Side-chain changes in a minibinder for a plant autophagy-related protein

A helical tyrosine, surrounded by binder side chains, was the most distinctive residue of this site on an autophagy-related protein from Petrosaviidae.

Target sequence, possibly a single domain: MAKSSFKLEHPLERRQAEAARIREKYPDRIPVIVEKAERSDIPDIDKKKYLVPADLTVGQFVYVVRKRIKLSAEKAIFIFVKNSLPPTAAMMSAIYEENKDEDGFLYMTYSGENTFGSV

Starting 82-residue minibinder: SSSEEYAKYGLTEEKAEIYDVAIEAAEKTEGDEYSKFYIYWDLIKGVKTLEGAAEKLEEAAKTNPNAALLLKILKRRLAARQ

In silico complex, binder last:
């Protein structure tokens, strides 16, 4: 549904090769692409590509993403994997193994709205 | 309260401050590829306080430029606390 700009800009073969290189070089890290939901007015993130330590939780990574977008304290942020909110206590390694793309990256989308209940 | 705010991320306020140090270091040194947060995080993970992080970094900062940057940021933030 939502189109990934990373996927649009990079052919599958190149994405697969990069993810494989990263996993070989950094076996304890998770390659993550973080992108803004198309229709959200939340600020853009200045860094989309992350090598996430496998022992971070989802909540801890959401904090990192929130700080990267310089979101003011009163604004909400929601981070989705395959259109679902992952549990905040889940390990990023568990999310990766269950949800990694065919190219070997984990894709996460952030939004200022929790829109799944409304539409 | 601020501690309850951080709890939704699985963090204490003090731990969030440690994350903020590593994030600032990454922002000051990143070029164009992947975030460098994990480089800085590895140097200070496992500590519970900013003071503990500063103690951990003192020796490493003598030879490691990444540790030296982290220590500079930590000392600035500690000095700004009341």
């Amino acid at each position: 549904m939502a189109k990934s700009s990373f996927k649009l800009e990079h052919p599958l073969e190149r994405r697969q090769a990069e993810a494989a290189r990263i996993r070989e070089k950094y076996p304890d890290r998770i390659p993550v692409i973080v992108e803004k939901a198309e229709r959200s007015d939340i600020p853009d993130i200045d860094k989309k590509k992350y090598l996430v330590p496998a022992d971070l939780t989802v909540g801890q990574f959401v904090y990192v993403v929130r700080k990267r977008i310089k979101l003011s304290a009163e604004k909400a942020i929601f981070i989705f994997v395959k259109n679902s909110l992952p549990p905040t206590a889940a390990m990023m390694s568990a999310i990766y193994e269950e949800n990694k793309d065919e190219d070997g990256f984990l894709y996460m989308t952030y939004s200022g709205e929790n829109t799944f209940g409304s539409v | 309260s601020s501690s309850e705010e951080y709890a939704k991320y699985g963090l204490t306020e003090e731990k969030a401050e440690i994350y903020d140090v590593a994030i600032e270091a990454a922002e000051k040194t990143e070029g164009d590829e992947y975030s460098k947060f994990y480089i800085y995080w590895d140097l200070i993970k496992g500590v519970k306080t900013l003071e503990g992080a500063a103690e951990k970094l003192e020796e490493a900062a003598k030879t490691n430029p990444n540790a030296a940057l982290l220590l500079k940021i930590l000392k600035r933030r500690l000095a700004a606390r009341q």

Every structure and binding effect described here was computed, not measured.

That tyrosine, target Tyr63, faced the binder's first two helices, as did its neighbours Val64 and Lys67. A binder loop ran along the target strand carrying Lys49 to Leu51, and helix 3 reached target Arg29. Each trial modified the incumbent, meaning the best design so far, and was compared with it.

1. Asp20His ranked about the same as the start, which remained the incumbent. In helix 2, the aspartate had made a hydrogen bond to target Tyr63 and a salt bridge to Lys67. Histidine kept the hydrogen bond and rested against both residues, suggesting that the negative charge was dispensable.

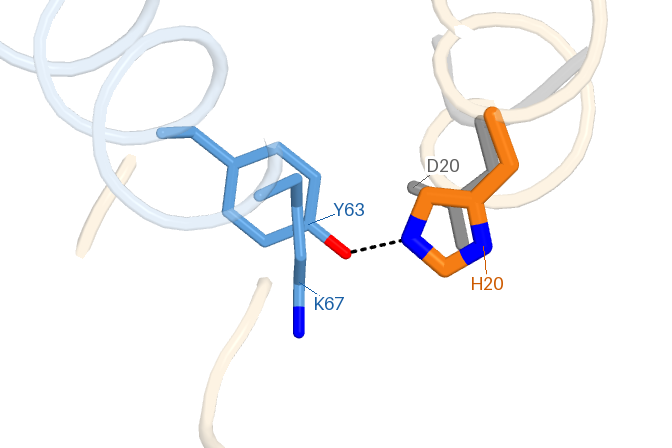
Asp20His beside Tyr63 and Lys67, with the old side chain gray, the new one orange and target residues blue. Only one of the repeated predictions is pictured each time, with dashes for its possible hydrogen bonds; some don't hold up in repeat predictions, and the text doesn't count them.

2. Tyr6Ala was predicted to boost binding and was carried forward. The helix 1 tyrosine had leaned on target Tyr63, which alanine only grazed. Binder Glu5 gained a salt bridge to target Arg66 and contact with Ala73, although binder Tyr9 lost a backbone hydrogen bond. Removing the bulky ring may have let the helix settle more favorably.

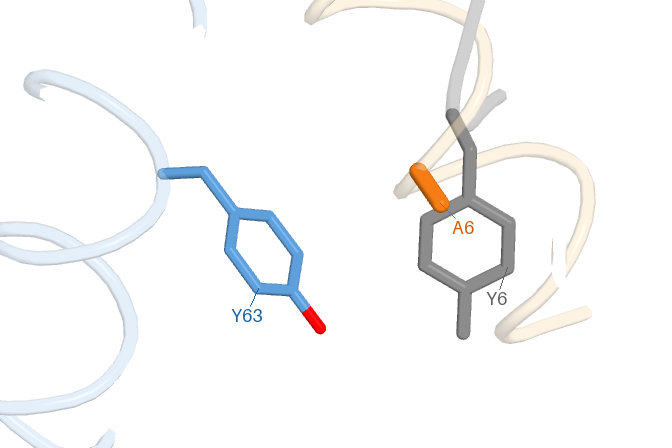
Tyr6Ala next to target Tyr63.

3. Glu27Trp+Glu33Tyr ranked far worse and was dropped. Glu27 in helix 2 had touched target Arg68 and paired with Lys70, while Glu33 lay in the following loop. The variant could not be placed reliably on the target. Large aromatics probably suited this basic surface less well than acids, but neither change was tested alone.

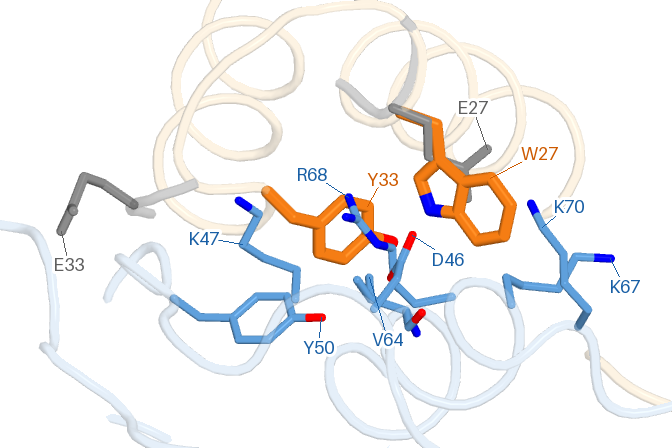
Glu27Trp+Glu33Tyr laid onto the earlier design's pose, near target Lys47, Tyr50, Arg68 and Lys70.

4. Ala54Leu brought a predicted gain and joined the incumbent. Neither residue at this helix 4 position made lasting contact with the target, and binder Tyr19 lost its contact with target Leu56. The contacts did not explain the gain, though leucine might have filled out the binder's own fold.

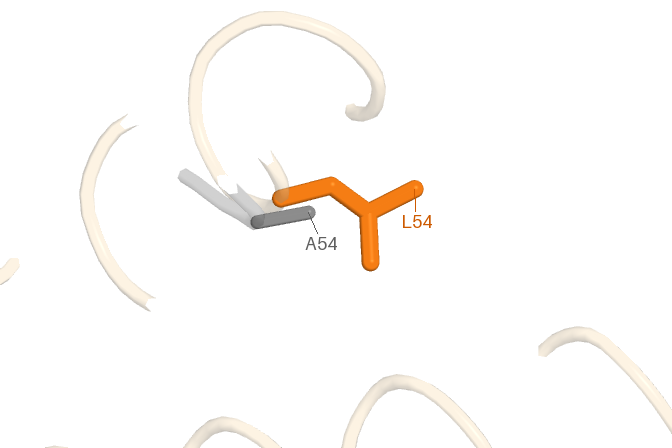
Ala54Leu, with no target residue close enough to be drawn.

5. Tyr34Ser was predicted to diminish binding sharply, so tyrosine stayed. From the loop, its ring had nestled among target Ile22, Lys49, Tyr50, Leu51 and Phe105, with a hydrogen bond to Glu18. Serine reached only Leu51, and binder Ser35 lost its backbone pairing with target Lys49. The ring apparently both filled a largely hydrophobic pocket and held the loop against the strand.

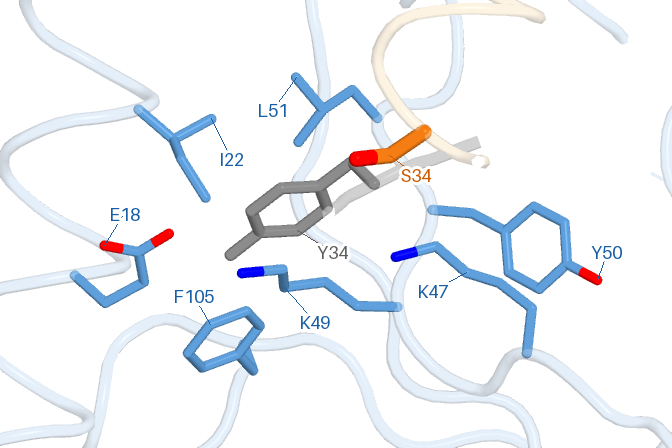
Tyr34Ser among target Glu18, Ile22, Lys49, Tyr50, Leu51 and Phe105.

6. Ala26Gly ranked worse and was set aside. The helix 2 alanine had just brushed target Arg68, and glycine made no persistent contact. New interactions elsewhere, including a salt bridge from binder Lys45 to target Asp55, did not compensate. Glycine's tendency to loosen helices seemed a likelier cause than losing so faint a contact.

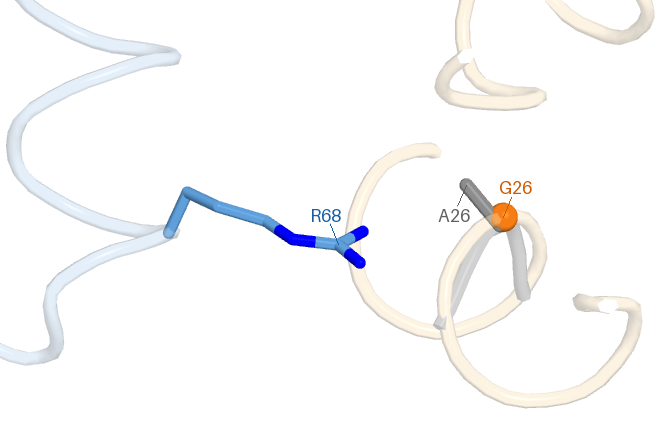
Ala26Gly near target Arg68.

7. Asp20Pro produced a large predicted loss and was rejected. Both the hydrogen bond to target Tyr63 and the salt bridge to Lys67 disappeared. Since histidine had done without the bridge, the likelier causes were the missing hydrogen bond and strain in helix 2, where proline could not supply a backbone NH.

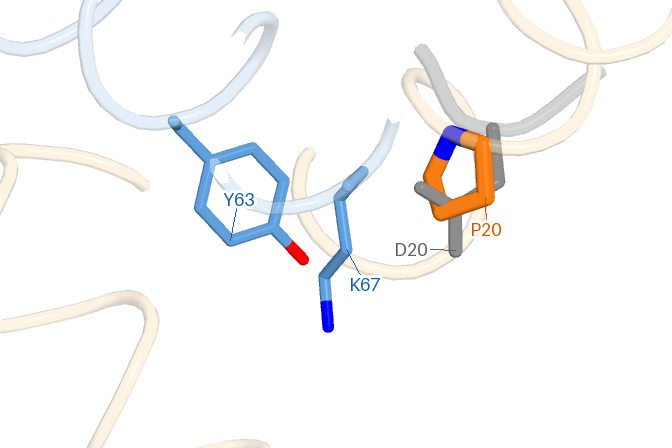
Asp20Pro with target Tyr63 and Lys67.

8. Glu5Asp+Ala16Phe ranked far worse, leaving the incumbent in place. Glu5 had paired with target Arg66, and Ala16 in helix 2 had sat against target Tyr63. No dependable bound arrangement emerged. Phenylalanine may have crowded Tyr63, or the shorter acid may have fallen short of Arg66, but their effects could not be separated.

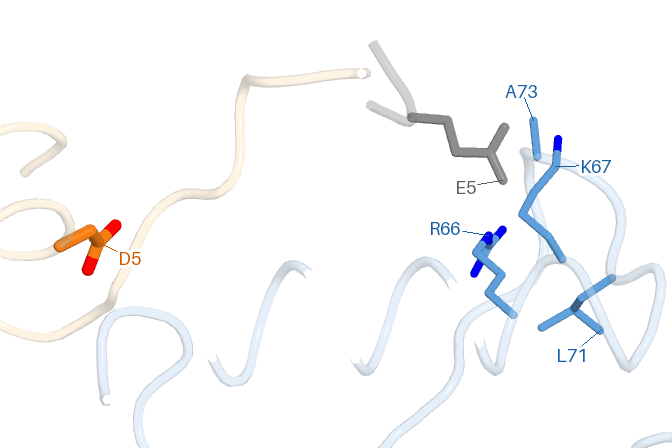
Glu5Asp, with the variant laid onto the earlier design's pose, near target Arg66, Lys67, Leu71 and Ala73.

9. Glu33Asp+Tyr38His was predicted to be helpful, and both changes were kept. In the loop, aspartate retained the backbone hydrogen bond to target Lys47 and added a salt bridge to Lys49, despite lying near the like-charged Glu18. In helix 3, histidine preserved the tyrosine's contacts with target Arg29, Leu51 and Pro53 and added a hydrogen bond to Arg29. Either new polar interaction, or both, could have contributed.

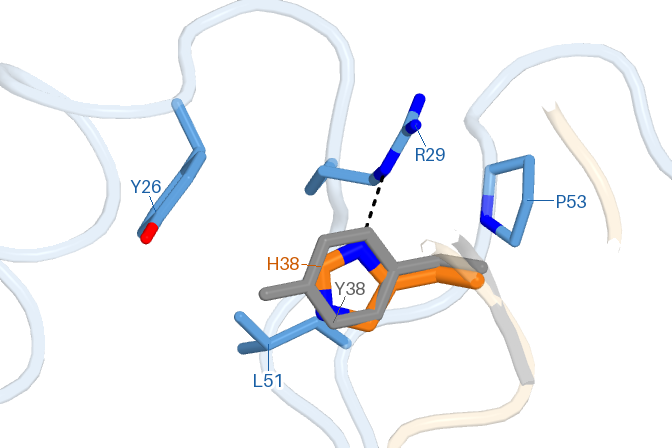
Tyr38His beside target Tyr26, Arg29, Leu51 and Pro53.

10. Tyr19Ile left the ranking essentially unchanged and was not adopted. The helix 2 tyrosine had spanned target Gln60, Tyr63 and Val64, whereas isoleucine met only Tyr63. Binder Trp41 gained a hydrogen bond to target Asp55. Perhaps this offset the loss, or the ring's extra reach mattered little.

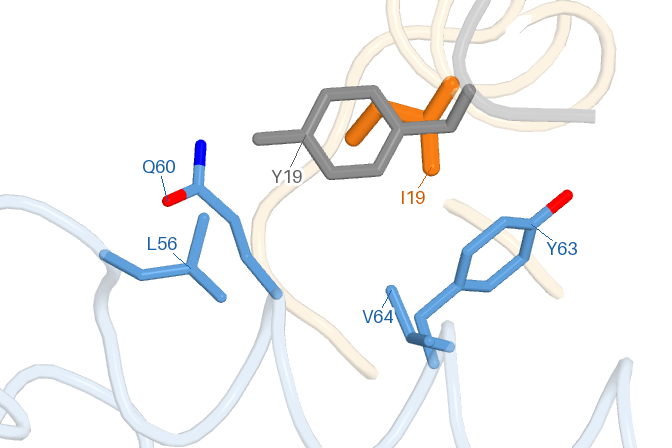
Tyr19Ile with target Leu56, Gln60, Tyr63 and Val64.

11. Asp20Asn+Glu30Gln was predicted to be harmless but no help, so the incumbent stood. Asparagine kept the hydrogen bond to target Tyr63 without the bridge to Lys67, much as histidine had. In the loop, glutamine gave up Glu30's contact with target Lys47 and its salt bridge to Arg68. Neither charge pair appeared essential, as is common for salt bridges exposed to water.

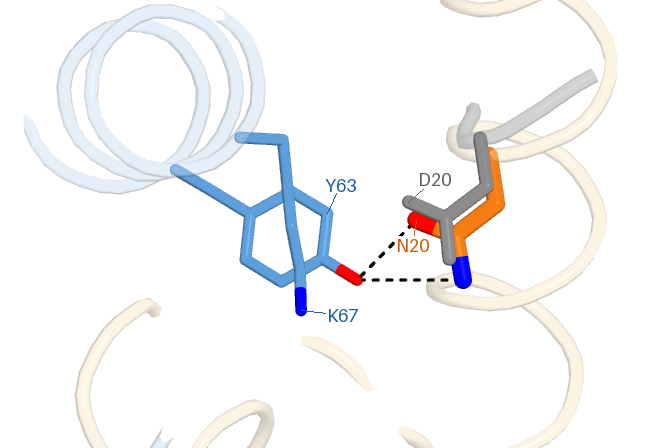
Asp20Asn alongside target Tyr63 and Lys67.

12. Phe37Ser was predicted to be very harmful and was discarded. The helix 3 phenylalanine had covered target Val64, while serine made no stable contact. Binder Trp41 picked up contact with that valine, but binder Tyr19 lost it, and His38 lost target Pro53. A small polar residue probably left a hydrophobic gap that its neighbours could not adequately fill.

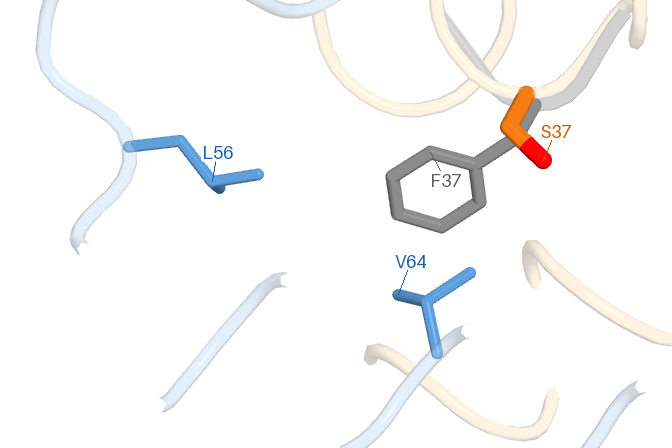
Phe37Ser near target Leu56 and Val64.

13. Ala26Ser+Gly31Tyr ranked far worse and went no further. Serine turned a faint contact with target Arg68 into a hydrogen bond. Tyrosine lost the glycine's backbone hydrogen bond to target Lys47, which binder Asp32 made instead. The loop may have needed glycine's flexibility, or serine may have weakened helix 2, and the paired changes left this unresolved.

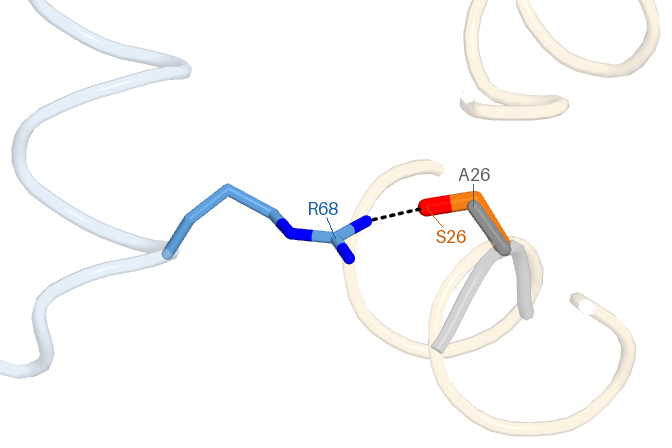
Ala26Ser next to target Arg68.

14. Ser35Gln ranked about level with the incumbent and was not retained. Glutamine lost this loop position's contact with target Lys47 but kept the contact with Tyr50 and the backbone pairing with Lys49. Such pairing uses only main-chain atoms, which plausibly explained the tolerance for a longer side chain.

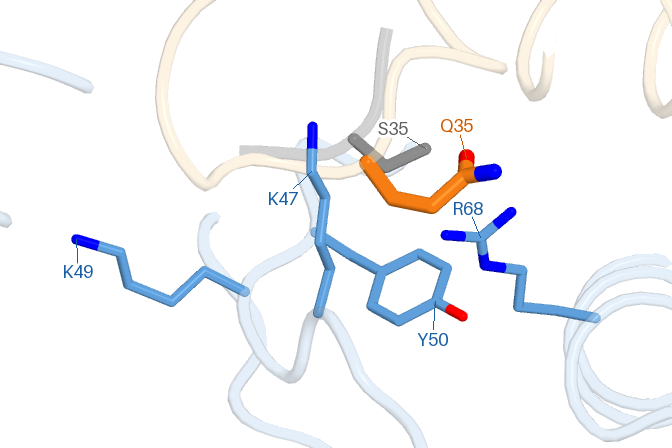
Ser35Gln among target Lys47, Lys49, Tyr50 and Arg68.

15. Asp42Gln gave neither a predicted gain nor a loss, and aspartate stayed. Its salt bridge from helix 3 to target Arg29 became a simple contact with glutamine. Here too, a neutral polar residue seemed an adequate substitute for an acid.

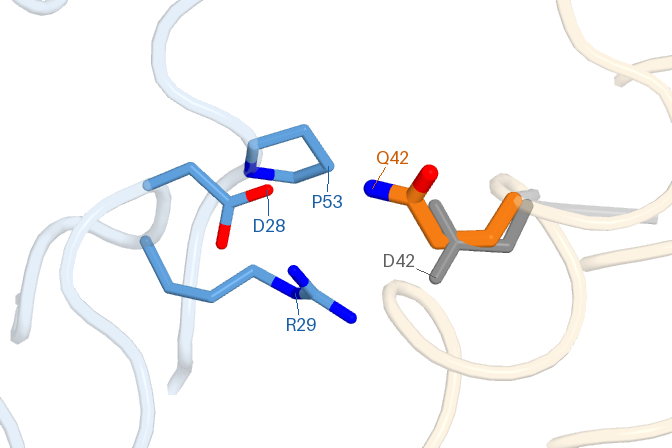
Asp42Gln with target Asp28, Arg29 and Pro53.

16. Asp32Gly made little difference to the ranking and was left out. The loop aspartate had only skimmed target Lys47 and Lys49. Glycine formed a backbone hydrogen bond to Lys47 as binder Gly31 lost its own, which looked like an even exchange.

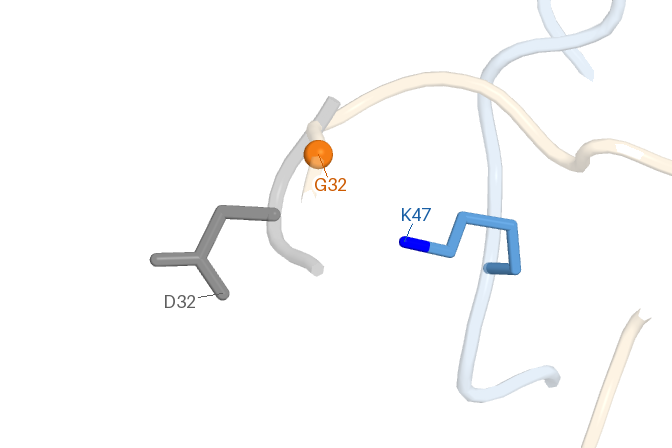
Asp32Gly beside target Lys47.

The best design overall came from trial 9 and carried Tyr6Ala+Glu33Asp+Tyr38His+Ala54Leu. It ranked far better than the start, and its interface was predicted with confidence.

Final sequence: SSSEEAAKYGLTEEKAEIYDVAIEAAEKTEGDDYSKFHIYWDLIKGVKTLEGALEKLEEAAKTNPNAALLLKILKRRLAARQ

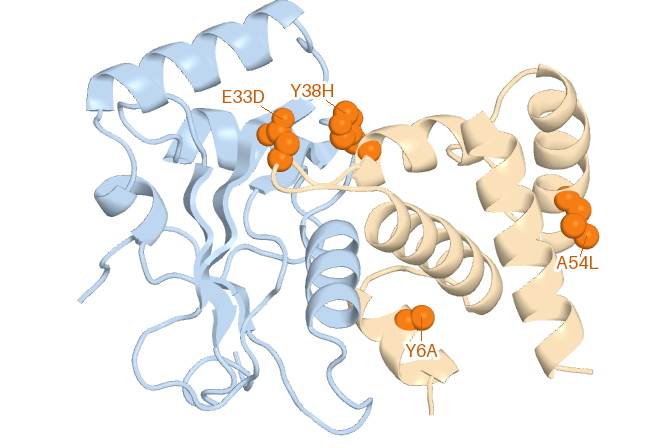
The whole final complex, with the target pale blue, the binder pale orange and side chains that differ from the start as orange spheres.

The predictions favored a binder with large hydrophobic anchors: Tyr34 in the pocket lined by target Ile22, Leu51 and Phe105, and Phe37 over target Val64. Around target Tyr63, they preferred alanine to tyrosine at binder position 6, accepted tyrosine or isoleucine at 19, and tolerated each hydrogen-bonding side chain tried at 20. They also favored the short acid Asp33 together with the polar ring of His38, facing target Lys49 and Arg29 respectively, and leucine at binder position 54, away from the interface. Binder positions 32, 35 and 42 allowed some freedom.

The changes to avoid, by these predictions, were serine at either anchor and the helix breakers proline at 20 and glycine at 26. Every pair that put a large aromatic at binder position 16, 27, 31 or 33 also ranked far worse, although no single change within those pairs could be blamed.